Substitutions in a nanobody modelled against a DUF3830 protein

The target is a DUF3830 domain-containing protein from Deinococcus, or possibly one domain of it.

Target sequence: MITAPVYLYDPPSPPRPTQIRRVEGSQTIWTIPIPAELSRQSAQLGLGGLWISLCPTGGVIAASACETWQLNPETGERLNSWPGELWTAQTDAVVLVTDRSRSFDALDVFTFQATVVRATGPHAVTGQLSARPDCGGFDVLGLRWMRETLRLSARDGCGLWTKRFGETP

Starting nanobody, numbered sequentially along the chain: QVQLVESGGGLVQAGGSLRLSCGASGTDISIFAFGWYRQASGKQRELVASINSGGSTKYADSVKGRFTISRDNAKNTVYLQMNSLKPEDTAVYYCKALLELPGSSRHYWGQGTQVTVSS

All structures and changes in binding described here are computed predictions, unconfirmed by experiment.

The first design, S30A/G103D/S104E/R106S, comes out far behind the starting nanobody in the prediction. No reliable pose emerges. Originally, binder Ser104 makes a backbone hydrogen bond to target Arg100, and binder Arg106 rests against target Asp139. Added negative charge in CDR3 may clash with target Glu85 and Asp139, but no single substitution can be blamed.

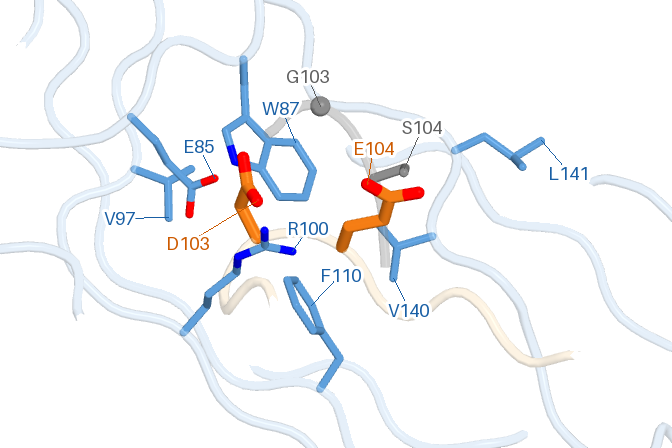
G103D and S104E laid onto the earlier pose near target Glu85, Trp87 and Arg100, with old side chains gray, new ones orange and target residues blue. The close-ups each come from a single predicted structure, whose polar contacts are dashed; the text goes by what most predictions agree on, which may be fewer bonds.

A33T/F34L/L98S/E100S is expected to hurt greatly, and its placement is also uncertain. The serines remove binder Leu98's packing against target Arg102 and Phe104 and binder Glu100's salt bridge to target Arg100. Either loss could matter, as could the two CDR1 substitutions.

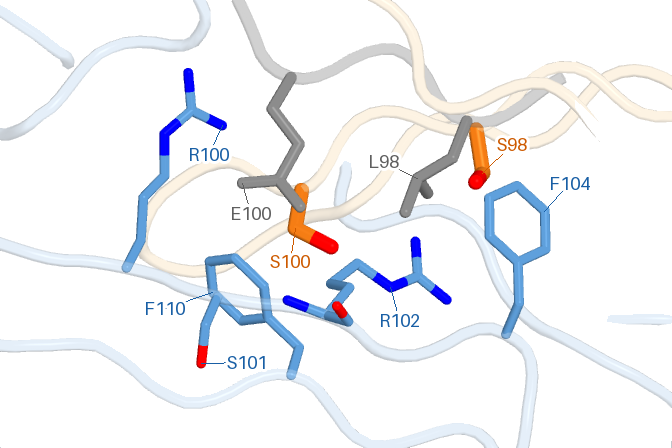
E100S and L98S laid onto the earlier pose near target Arg100, Arg102 and Phe104.

G103R comes out far ahead in the prediction and becomes the incumbent. The glycine in CDR3 only grazes the target. Arginine packs against target Leu86 and Trp87, hydrogen-bonds to Ser42 and makes a backbone hydrogen bond to Glu85. Its long, polar-tipped side chain apparently fills unused space, outweighing a lost backbone bond from binder Ser105 to target Arg102.

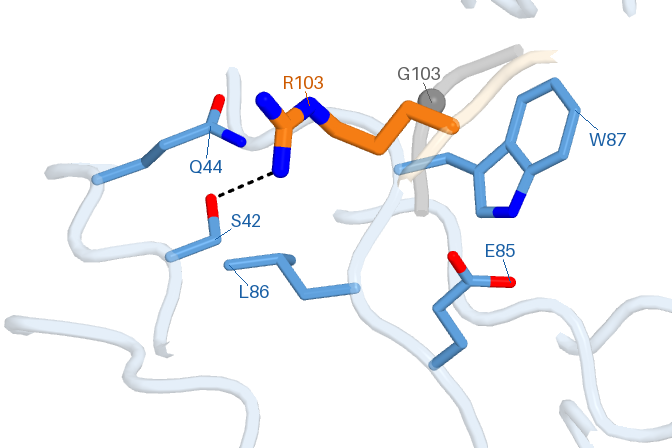
G103R with target Ser42, Glu85, Leu86 and Trp87.

H107N falls far behind the incumbent in the prediction. In CDR3, histidine packs on target Gly137 and Phe138, hydrogen-bonds to the Phe138 backbone and bonds twice with Asp139. Asparagine keeps only the Gly137 contact and its backbone bond to Asp139, while binder Ala33, Tyr37 and Leu47 lose their packing on target Phe104. The ring seems to supply both shape and polar contacts.

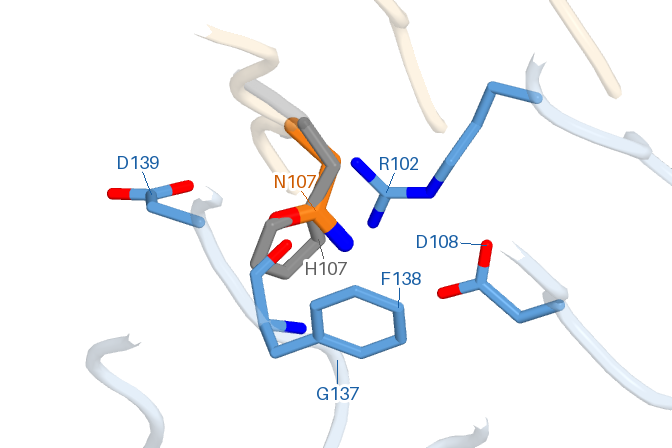
H107N with target Gly137, Phe138 and Asp139.

S104I is expected to hurt severely. The model cannot place this design reliably. Binder Ser104 bonds to target Arg100 through its backbone, so a bulky, branched side chain may crowd the loop out of position.

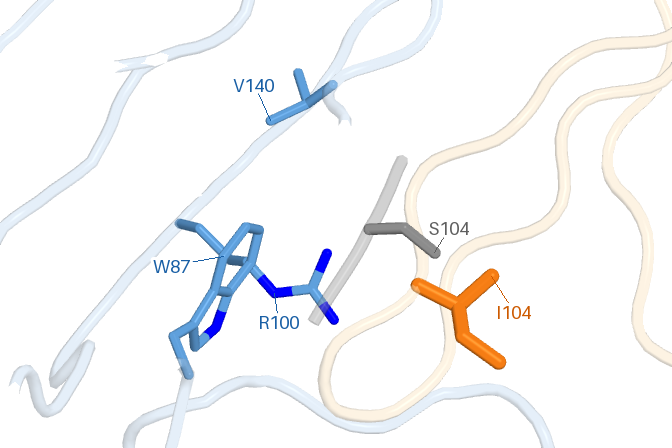
S104I with target Trp87, Arg100 and Val140.

A33R/N52D is expected to help and is carried forward. In CDR1, alanine packs only on target Phe104, whereas arginine also lies against target Arg102 and hydrogen-bonds to its backbone. Binder Ile31 gains packing on target Val60, and binder Tyr37 gains a bond to the target's Phe104 backbone. Position 52 in CDR2 has no lasting contact either way, making arginine the likelier contributor, though the two are not tested separately.

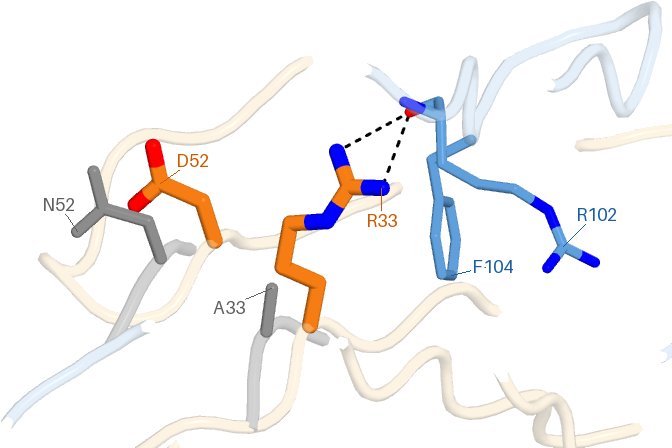
A33R and N52D with target Arg102 and Phe104.

The prediction puts R33Y/S53A far behind the new incumbent. Tyrosine packs on target Val60 and Phe104 but gives up both contacts with target Arg102, while binder position 53 still only brushes Val60. Aromatic packing appears to be a poor exchange for the backbone bond.

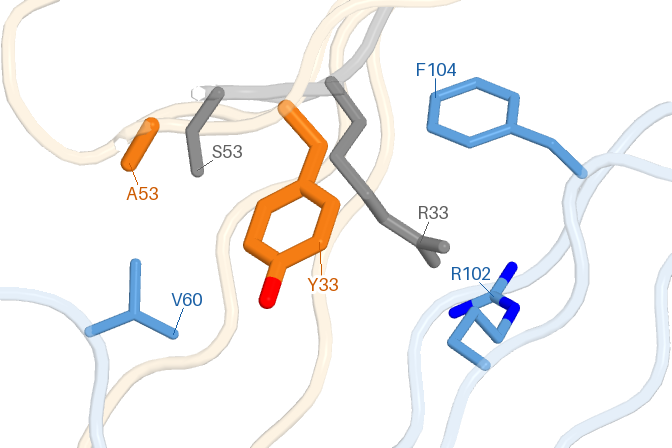
R33Y and S53A with target Val60, Arg102 and Phe104.

R33P/F34Y likewise comes out far behind in the prediction. Proline touches target Phe104 but cannot donate a hydrogen bond to target Arg102, and it may distort CDR1. Binder position 34 remains marginal to the interface, and binder Leu47 loses its Phe104 packing.

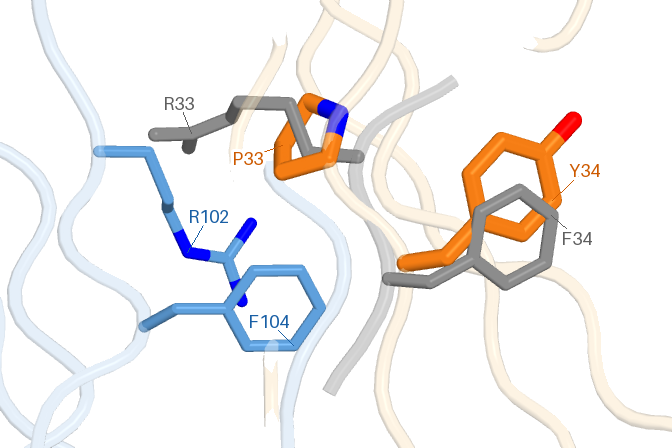
R33P and F34Y with target Arg102 and Phe104.

K58Y/L101W is expected to hurt. Binder position 58 has no stable contact before or after. Tryptophan packs on target Gln41 and Ile61, but the backbone bond to target Arg100 shifts from binder position 101 to Glu100. Two salt bridges disappear, binder Glu100 to target Arg100 and binder Lys96 to target Asp108. New CDR1 and CDR2 contacts with target Ile61 and Gly59 apparently do not compensate.

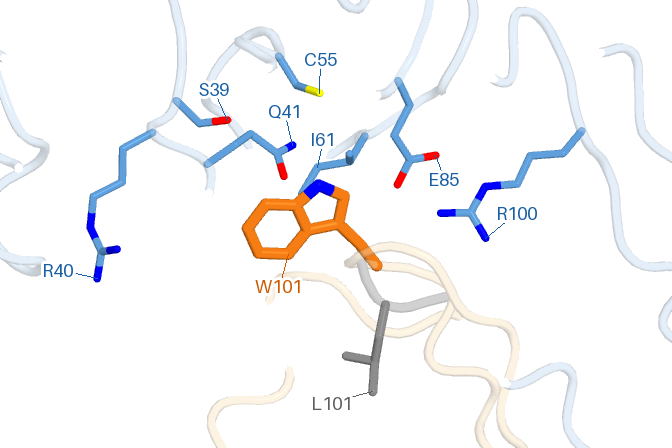
L101W with target Gln41, Ile61 and Arg100.

With S53F/R103L/S104L/H107T, the design drops far behind in the prediction and has no dependable pose. It replaces binder Arg103 and His107 and enlarges position 104, all sensitive in single substitutions, so several causes are plausible.

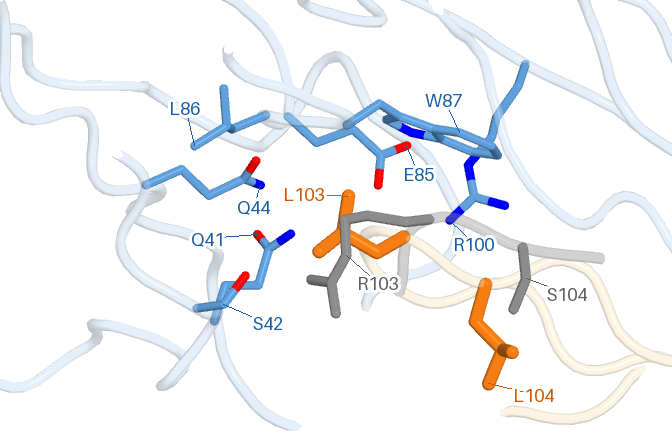
R103L and S104L with target Glu85, Leu86, Trp87 and Arg100.

R33M/G54D/R103G/H107N is expected to hurt greatly. Methionine retains packing on target Phe104 without the Arg102 contacts, and binder Asp54 makes no stable contact. Glycine keeps the backbone bond to target Glu85 but loses Leu86, Trp87 and a bond to the Gln41 backbone. Asparagine retains two hydrogen bonds but no packing. Fresh CDR3 contacts with target Gln41 and Leu141 seem insufficient to offset these losses.

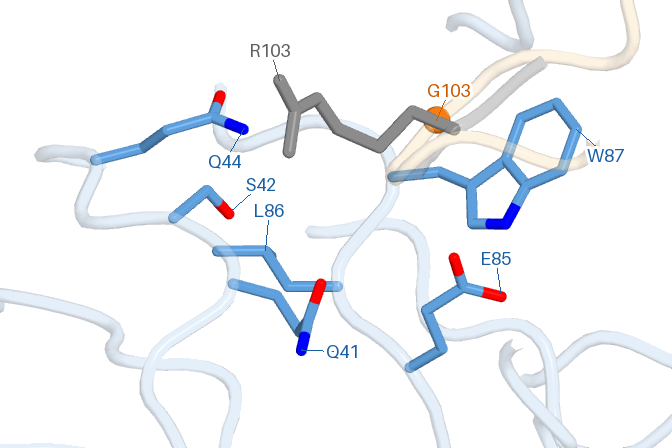
R103G with target Gln41, Glu85, Leu86 and Trp87.

H107N alone, now on the incumbent carrying Arg33, again lands far behind in the prediction. Only its backbone bond to target Asp139 survives. No contacts are lost elsewhere this time, which suggests that the histidine's own interactions are what matter.

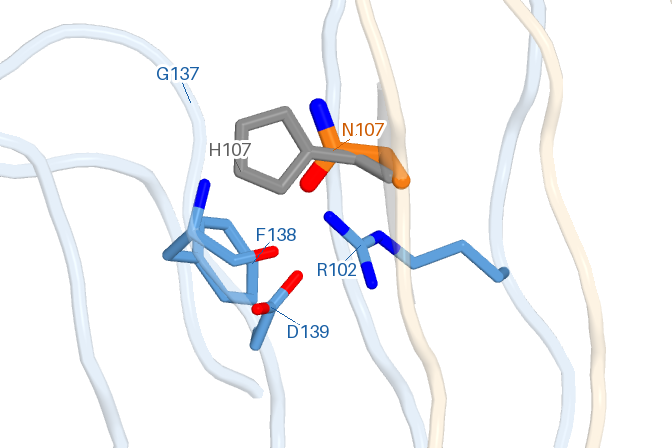
H107N with target Gly137, Phe138 and Asp139.

S104A comes out about level in the prediction, and the incumbent stays. Alanine preserves the backbone bond to target Arg100. Together with the isoleucine result, this suggests that the position needs a small side chain and can do without a hydroxyl.

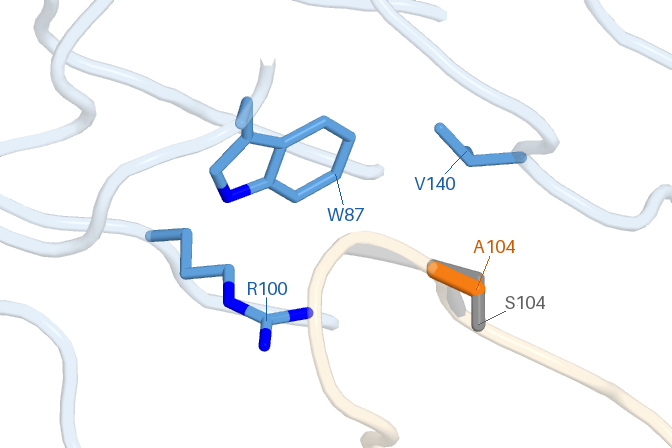
S104A with target Trp87, Arg100 and Val140.

For L98D/E100L/R103L/H107R, the prediction is far behind the incumbent, with no trustworthy placement. The design puts a charge where leucine packed on target Phe104, removes the acid paired with target Arg100 and replaces binder Arg103 and His107. Their separate effects cannot be resolved.

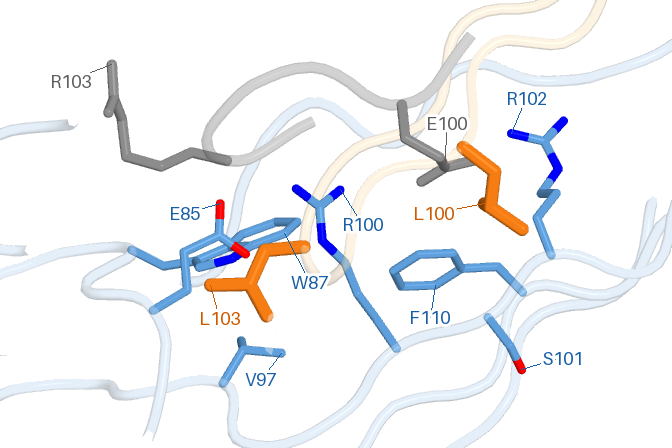
R103L and E100L laid onto the earlier pose near target Glu85, Trp87 and Arg100.

P102Q is expected to hurt. Proline in CDR3 packs on target Ile61, whereas glutamine only skims it and several neighbours. Binder Arg103 also loses its bond to the target's Gln41 backbone. The rigid proline may help hold the loop in shape.

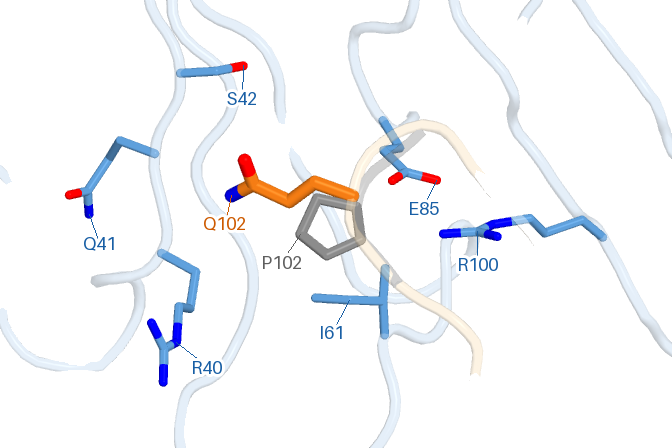
P102Q with target Gln41, Ile61, Glu85 and Arg100.

R33I/K96V/E100Y/R106K trails far behind in the prediction and yields no convincing pose. It removes the side chains that form salt bridges with target Asp108 and Arg100, along with the donor to the target's Arg102 backbone. These polar losses probably outweigh the conservative substitution beside target Asp139.

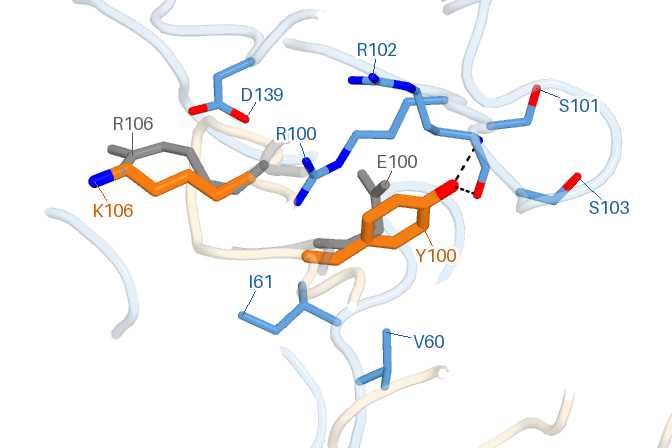
E100Y and R106K with target Arg100, Arg102 and Asp139.

R33K/S53N/L99R/E100D comes out ahead in the prediction and replaces the incumbent. Lysine keeps the bond to the target's Arg102 backbone and the Phe104 packing, and aspartate keeps the salt bridge to target Arg100. Binder Asn53 and Arg99 make no lasting contact. Binder Leu98 gains packing on target Ser103, binder Tyr37 shifts its bond from the target's Phe104 backbone to that of Leu107, and binder Arg103 loses its Gln41 bond. These changes do not clearly explain the gain.

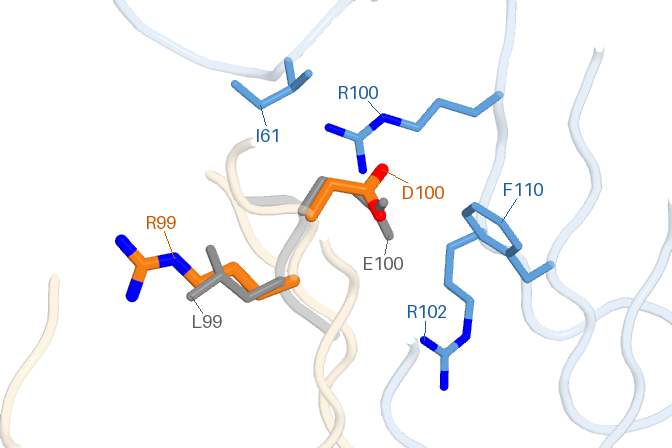
E100D and L99R with target Ile61, Arg100, Arg102 and Phe110.

This design is the best overall. It carries A33K/N52D/S53N/L99R/E100D/G103R, has a confidently modelled interface and comes out far ahead of the start in the prediction.

Final nanobody: QVQLVESGGGLVQAGGSLRLSCGASGTDISIFKFGWYRQASGKQRELVASIDNGGSTKYADSVKGRFTISRDNAKNTVYLQMNSLKPEDTAVYYCKALRDLPRSSRHYWGQGTQVTVSS

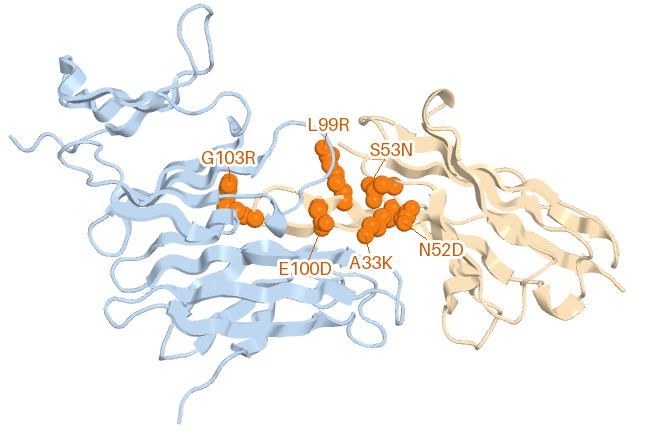
The final complex, with the target pale blue, the binder pale orange and side chains that differ from the start as orange spheres.

The predictions favor a binder that surrounds target Phe104 with Lys33, Tyr37, Leu47, Ser50, Lys96 and Leu98, and runs CDR3 along the target's Arg100 and Gly137 to Val140. Single substitutions give the clearest support for arginine at binder position 103 against target Leu86 and Trp87, histidine at 107, proline at 102 and a small residue at 104. With less certainty, the predictions favor a long, basic hydrogen-bond donor at 33 and an acid at 100 facing target Arg100. The best design also pairs binder Lys58 and Lys96 with target Asp105 and Asp108, and sets binder Ser105 against target Val140. They disfavor bulk at binder position 104, asparagine at 107, glutamine at 102, and combinations that trade hydrogen bonds or salt bridges for hydrophobic side chains.